# Designing a minibinder against an antibiotic biosynthesis monooxygenase

How does a small helical protein grip a surface that mixes acidic side chains with glycines and alanines? Charged groups are costly to take out of water, while the smallest residues offer little to hold. This is the problem posed by a largely helical site on an antibiotic biosynthesis monooxygenase from an Actinomycetes bacterium.

Target sequence: MWARVSTYQFPHENVDQTLDQFNEALGSLAEPGLKRAELLVDRQSGKGMTITVWESEDALQASVDAANRIRSGAADASGASILDVQHYELVRDEAY

Starting binder, 93 residues: SLLARHQRAVEEALTDPKAFSEAAYYLGQLKSPRVRERLRREAAEAGSGLDIGELVDEMARALRRLADRVDDPERAERMRRIVDRHVRRARAS

The two are predicted to dock like this:
């Protein structure tokens, strides 16, 4: 499996509104091969993170354009800044 | 403009299943009073009226037709659940 990890700076005064926008963005994804998505926040710093997990590298790459457009939409609507977007291979994926 | 992005999302969703996720995102934005107010303002500036309820219904119809064209039953069901949730939230707001 493969993952996209995106990091953000959320505006301090709009954290809950920002989370709502990113929940809406993640909740709209129906790209083939999507397995799960996580939204993380550190409320003290305003740092946010999304993680999307894909069945294959090909599925991850095929989703790039849709993910970019939705990410930009959520960032623009909330005032969040996109700090980084990176792709990773999932080398360990354990549920306890 | 935001209105133009919504209009393009509807048009692309009529023909291309790859347009689903982006068009679903724009449908989901219609729960937001700020988004609805901006859309009405942009329509008025263009000399037209905008009925948000009709826009929700039009987008939902297009997206449900895309779900009907998808061969993977699990993906098609996820697409329908997304549309139903977004419509419910837009109508409640």
């Amino acid at each position: 499996m493969w993952a996209r990890v995106s990091t953000y700076q959320f505006p301090h005064e709009n954290v809950d509104q920002t989370l709502d926008q990113f929940n809406e963005a993640l909740g709209s994804l129906a790209e083939p091969g999507l397995k799960r998505a996580e939204l993380l926040v550190d409320r003290q710093s305003g740092k946010g993170m999304t993680i999307t997990v894909w069945e294959s590298e090909d599925a991850l790459q095929a989703s790039v354009d849709a993910a970019n457009r939705i990410r930009s939409g959520a960032a623009d609507a909330s005032g969040a800044s996109i700090l980084d977007v990176q792709h990773y291979e999932l080398v360990r994926d354990e549920a306890y | 403009s935001l209105l133009a992005r919504h209009q393009r999302a509807v048009e692309e969703a009529l023909t291309d299943p790859k347009a689903f996720s982006e068009a679903a995102y724009y449908l989901g934005q219609l729960k937001s009073p700020r988004v609805r107010e901006r859309l009405r303002r942009e329509a008025a500036e263009a000399g037209s009226g905008l009925d948000i309820g009709e826009l929700v219904d039009e987008m939902a119809r297009a997206l449900r037709r895309l779900a009907d064209r998808v061969d993977d039953p699990e993906r098609a069901e996820r697409m329908r659940r997304i549309v139903d949730r977004h419509v419910r939230r837009a109508r409640a707001s």

All structures and effects of sequence changes are inferred by computation, not measured. Each variant is compared with the baseline, the best design so far. Substitutions always refer to the binder.

## 1. Y25S

Y25, on binder helix 2, packs against target A25, I70 and G73 and hydrogen-bonds to target Q21 and the backbone of G73 and A74. What happens to predicted binding with Y25S is that it stays put, so the baseline stands. Serine touches target I70 and makes a backbone hydrogen bond to S28. Gains elsewhere, including a salt bridge from binder R5 to target D76, may offset the lost ring.

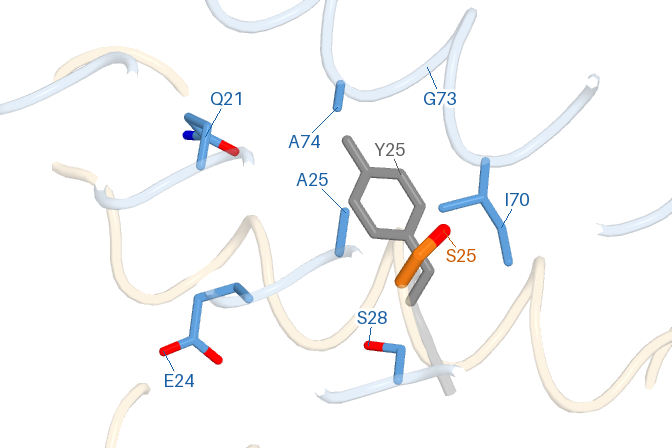
Y25S near target Q21, A25, S28 and I70, with the old side chain gray, the new one orange and target residues blue. The close-ups each come from a single predicted structure, whose polar contacts are dashed; some don't hold up in repeat predictions, and the text doesn't count them.

## 2. S21D and R75L

Binder S21 hydrogen-bonds to target E31 and the backbone of A30. R75, on helix 5, bonds to that same backbone and touches target P32. In predicted binding, the advantage goes to the baseline. Leucine packs on target A30 and P32, but aspartate puts a negative charge beside target E31, a plausible source of repulsion.

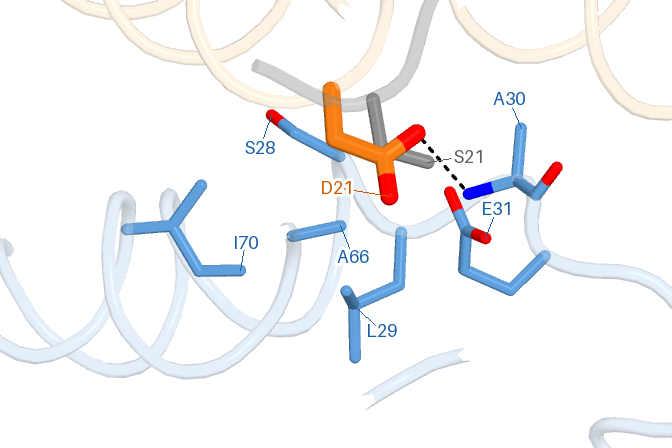
S21D near target L29, A30, E31 and A66.

## 3. R75Y

Here arginine's contacts with the target's A30–P32 loop are altered by a single substitution. The thing to know about R75Y is that it strengthens the predicted interaction, and it enters the baseline. Tyrosine gives up the hydrogen bond and packs on target A30 and P32. A broad ring probably suits this nonpolar patch better than a flexible, charged chain.

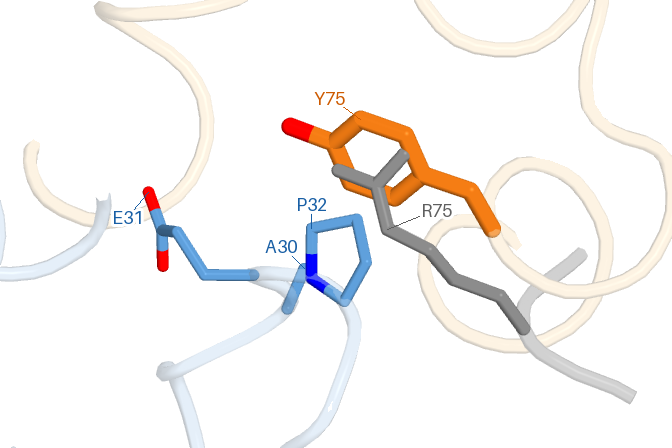
R75Y beside target A30, E31 and P32.

## 4. F20D, E22M and Y75F

Binder F20 and Y75 both lie against target A30, while binder E22 meets target R69. This trio is worth a look because it severely impairs predicted binding. No reliable bound arrangement emerges, so there are no new contacts to interpret. Placing a charge by the nonpolar patch and removing arginine's acidic partner could both be costly.

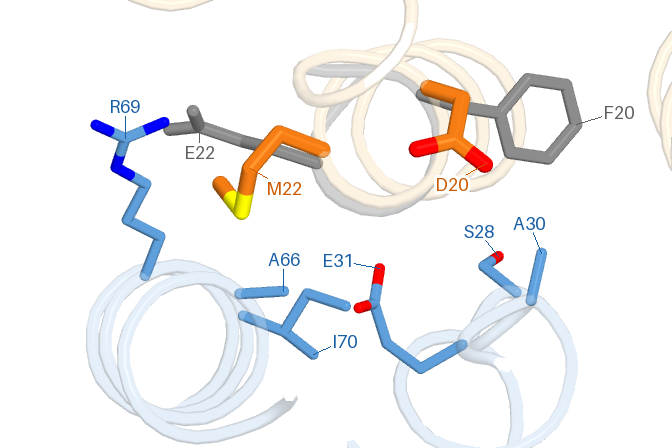
E22M and F20D with target A30, E31 and R69.

## 5. Y25F and H86K

Binder Y25 uses its ring for packing and its hydroxyl for hydrogen bonds; H86, on helix 5, bonds to target E24 and S28. With both substitutions in place, predicted binding is stronger, and both are carried forward. Phenylalanine keeps the packing on target E24, A25, I70, G73 and A74, suggesting that the hydroxyl is dispensable. Lysine adds a salt bridge to target E24 while still bonding to S28. Their contributions cannot be separated.

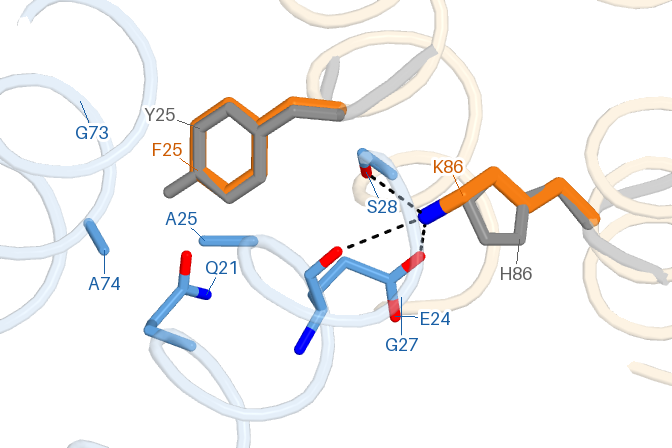
Y25F and H86K near target E24, A25, S28 and G73.

## 6. K18E, S21A and R34S

Binder K18 has no steady partner, S21 hydrogen-bonds to target S28, A30 and E31, and R34 grazes target Q17. Predicted binding stays put, and none of the three is kept. Alanine makes only light contacts, glutamate approaches target D65, and serine finds no partner. The hydrogen bonds of binder S21 appear expendable.

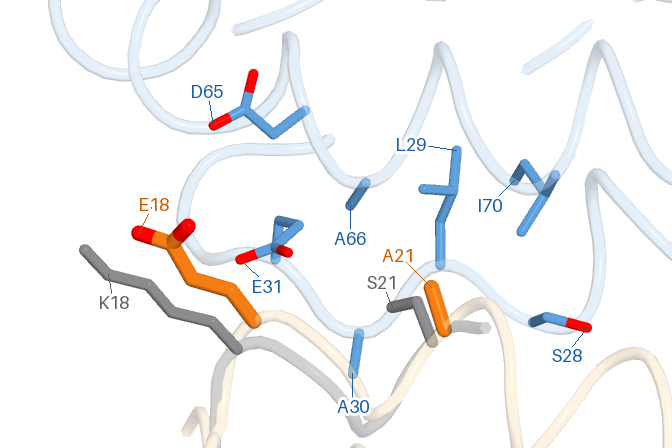
S21A and K18E near target S28, A30, E31 and D65.

## 7. F20N, Y75M and R89Y

Binder F20 and Y75 cover target A30, and R89, on helix 5, forms a salt bridge with target E24. Against the baseline, this variant is at a large disadvantage in predicted binding. Asparagine bonds to the backbone of target A30 and methionine still packs on the loop, but the new tyrosine has no steady contact. Losing two rings and a charge pair together may explain the drop.

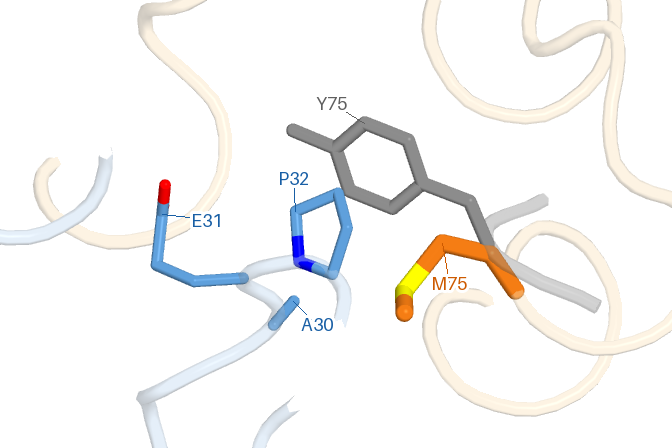
Y75M beside target A30, E31 and P32.

## 8. S21E, F25H and Y26F

Binder S21 bonds to the target loop, F25 packs between target helices, and Y26 brushes target G73. These substitutions greatly weaken the predicted interaction. Histidine retains the packing and adds hydrogen bonds to the target backbone, while F26 has no steady contact. Glutamate sits near target E31, again suggesting repulsion, though a more polar ring at position 25 may also cost something.

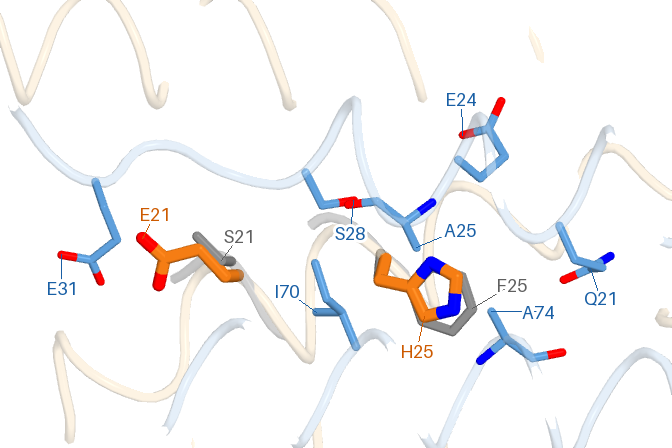
F25H and S21E near target A25, S28, E31 and A74.

## 9. K18E and E22S

Binder K18 has no regular contact, and E22 rests against target R69. The pair impairs predicted binding. Serine hydrogen-bonds to target R69, and the new glutamate grazes target E31. Since K18E also appears in a variant that ties, suspicion falls on removing the acid beside the arginine.

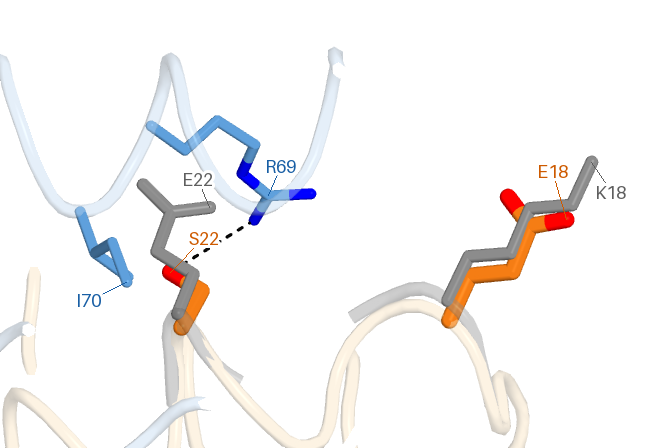
E22S and K18E with target R69 and I70.

## 10. S21A, Q29L and K31H

All three sit on binder helix 2. S21 bonds to the target loop, Q29 to target Q21, and K31 forms salt bridges with target D20 and E24. With these substitutions, predicted binding is stronger, and all three join the baseline. Alanine makes only glancing contacts, leucine packs on target Q21 and E24, and histidine bonds to target D20 while packing on E24. Covering the carbon portions of these polar side chains may help, but no single substitution can be credited.

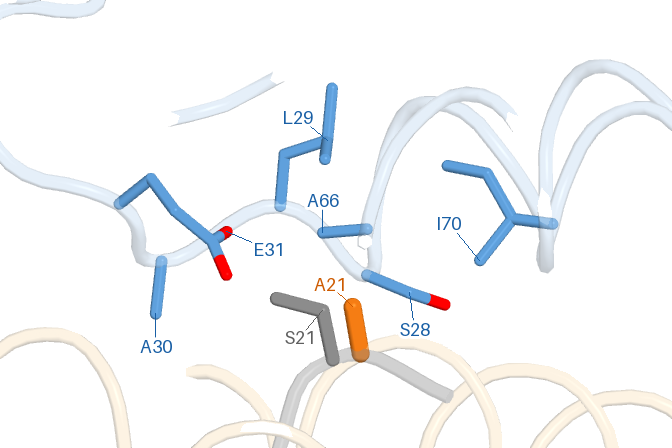
S21A among target S28, L29, A30, E31, A66 and I70.

## 11. F25E, R85L and K86S

Binder F25 packs around target A25 and G73, R85 bonds to the backbone of target G27, and K86 engages target E24 and S28. Predicted binding goes down sharply, and the model cannot place the binder with confidence. Trading a ring for an acid while removing two positive charges is probably a poor match for this acidic surface.

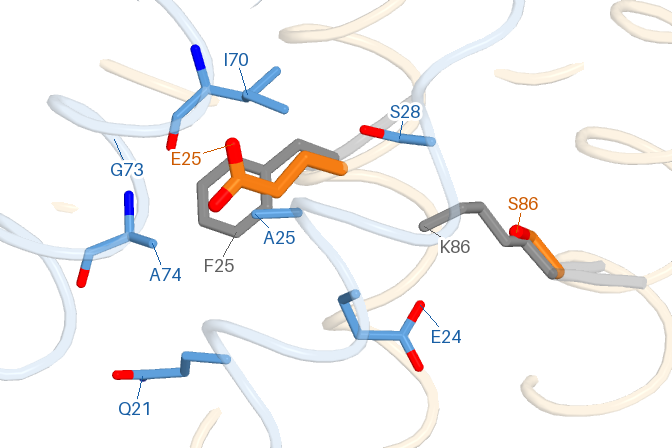
F25E and K86S near target E24, A25, S28 and G73.

## 12. G28A, R34E and A92R

Binder G28 skims target E24, R34 on helix 3 bonds to target N14 and Q17, and A92 has no steady partner. The baseline has the advantage in predicted binding. The new alanine packs on target E24 and R92 finds no partner. Glutamate keeps a bond to target Q17 but loses N14, which may contribute to the decline.

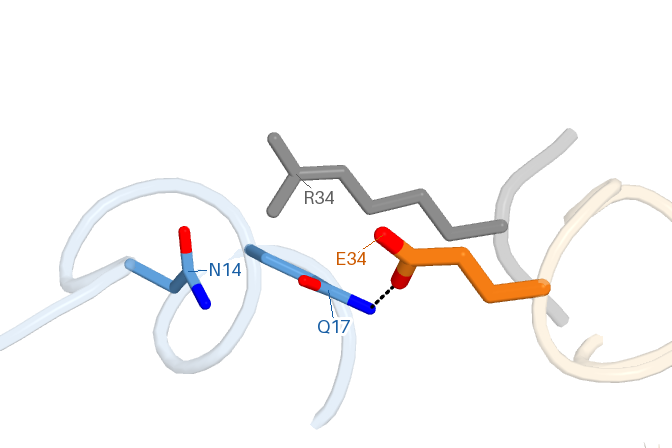
R34E beside target N14 and Q17.

## 13. F20M and H31F

Binder F20 packs on target A30, while H31 bonds to target D20 and touches E24. The pair greatly weakens the predicted interaction. Methionine makes no steady contact, and phenylalanine lies against both target acids without a hydrogen bond. Lost packing and unsatisfied carboxylates are both plausible causes.

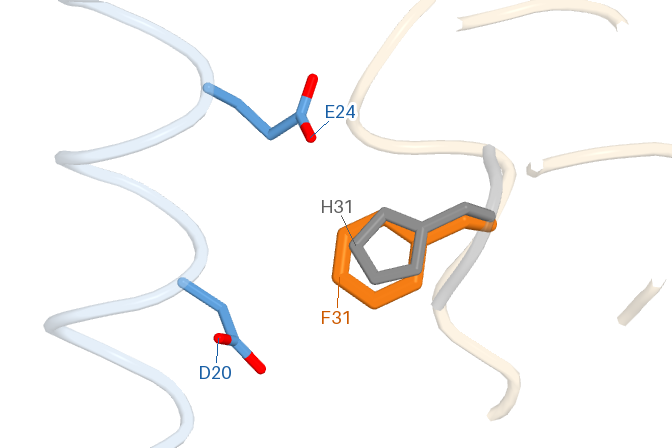
H31F beside target D20 and E24.

## 14. F25L and K86L

Binder F25 reaches target A25, G73 and A74, and K86 pairs with target E24. This combination badly impairs predicted binding. L25 keeps much of the packing, though it misses target A74, whereas L86 scarcely reaches target E24. The lost salt bridge and hydrogen bonds of lysine are the likelier explanation.

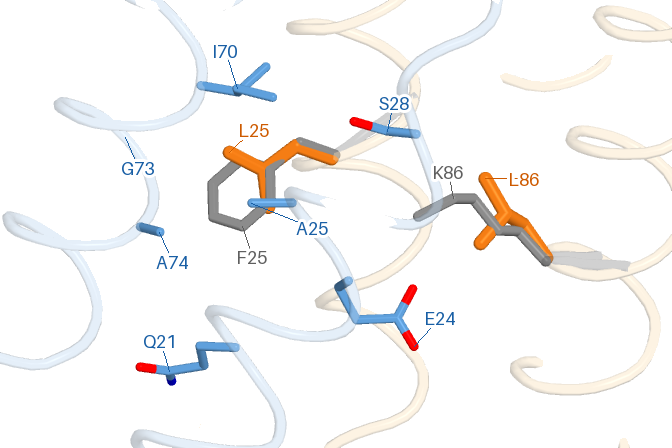
F25L and K86L near target E24, A25, S28 and A74.

## 15. A24T and V35N

Binder A24 packs on target S28, and V35, on helix 3, lightly touches target Q21. With these substitutions, predicted binding is weaker than for the baseline. Both new residues keep the same contacts, and although binder R34 loses its bond to target N14, the contacts offer little explanation.

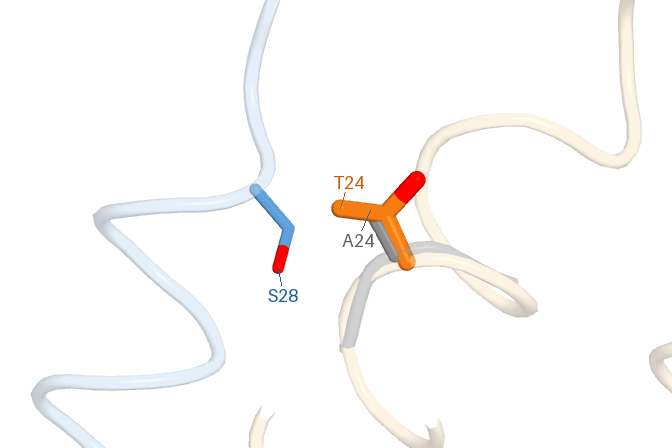
A24T against target S28.

## 16. A24M and R89Q

Binder A24 sits against target S28, and R89 forms salt bridges with target D20 and E24. Predicted binding falls steeply. Methionine still packs on target S28, but glutamine only brushes target E24. Losing both charge pairs is a likely cost, and extra bulk at position 24 may add to it.

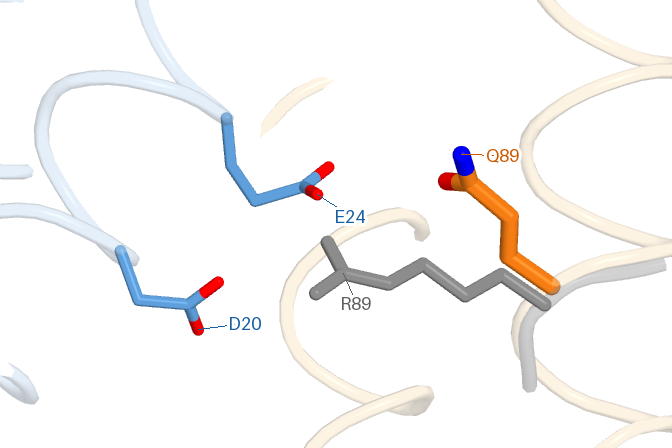
R89Q near target D20 and E24.

## 17. F25L, R38A and K86T

Binder F25 packs between target helices, R38 grazes target A77, and K86 bonds to target E24 and S28. The baseline wins by a wide margin in predicted binding. Leucine again preserves most of the packing, while neither alanine nor threonine holds a contact. This fits a role for lysine, although every variant that removes it also replaces binder F25.

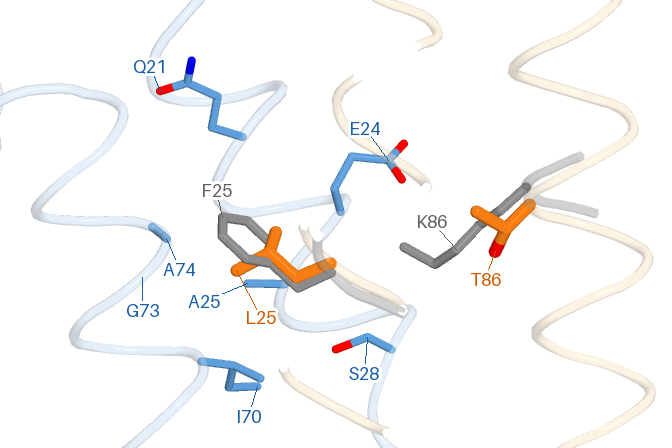
F25L and K86T near target E24, A25, S28 and G73.

## 18. E22Q, L29F and I82H

Binder E22 forms a salt bridge with target R69, L29 packs on target Q21 and E24, and I82 on target S28 and A30. These substitutions markedly weaken the predicted interaction. Glutamine touches target R69 without the salt bridge, phenylalanine trades target E24 for A77, and histidine bonds to the backbone of target G27 and L29. The new bonds apparently cannot repay the lost charge pair or altered packing.

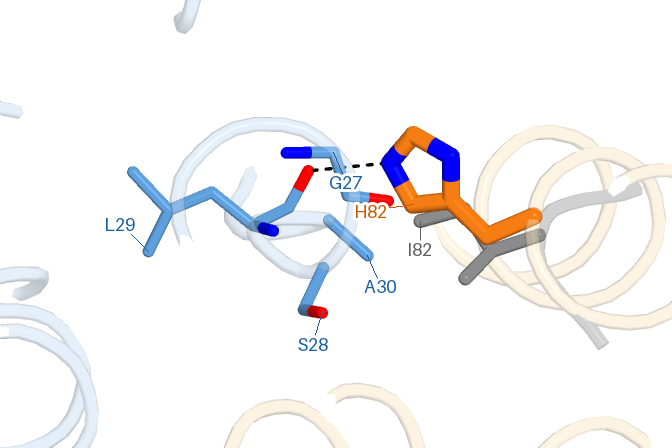
I82H beside target G27, S28, L29 and A30.

## What this target wants from a binder

The best design is variant 10, carrying S21A, Y25F, Q29L, K31H, R75Y and H86K. Its interface is modelled with confidence, and its predicted binding is far better than that of the starting design.

Final sequence: SLLARHQRAVEEALTDPKAFAEAAFYLGLLHSPRVRERLRREAAEAGSGLDIGELVDEMARALRRLADRVDDPEYAERMRRIVDRKVRRARAS

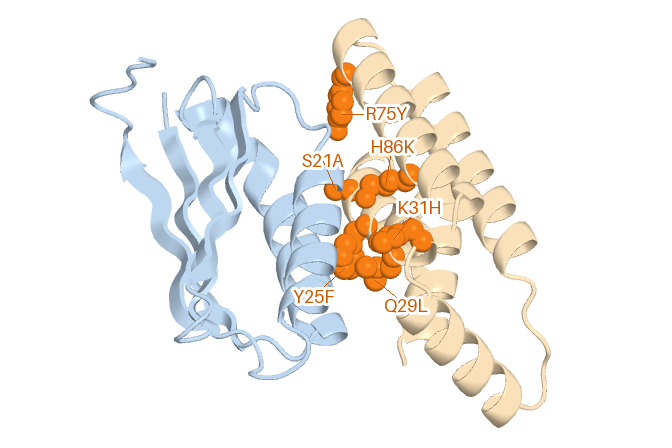
The final complex, with the target pale blue, the binder pale orange and side chains that differ from the start as orange spheres.

The predictions favor nonpolar cover for the target's small residues: binder F20, Y75 and I82 around target A30, and binder F25 over target A25, G73 and A74. Only the gain from Y75 is isolated, and serine can stand in for the original tyrosine at position 25.

They also favor matched partners for the target's charges: binder K86 and R89 for the D20/E24 patch, a hydrogen-bonding H31 beside it with L29 packing nearby, and binder E22 for target R69. Small side chains suit binder positions 21 and 24.

The changes to avoid, judging mostly from combined substitutions, are an acid at binder position 21 near target E31, loss of the ring at 20, and neutral replacements at 22, 86 or 89.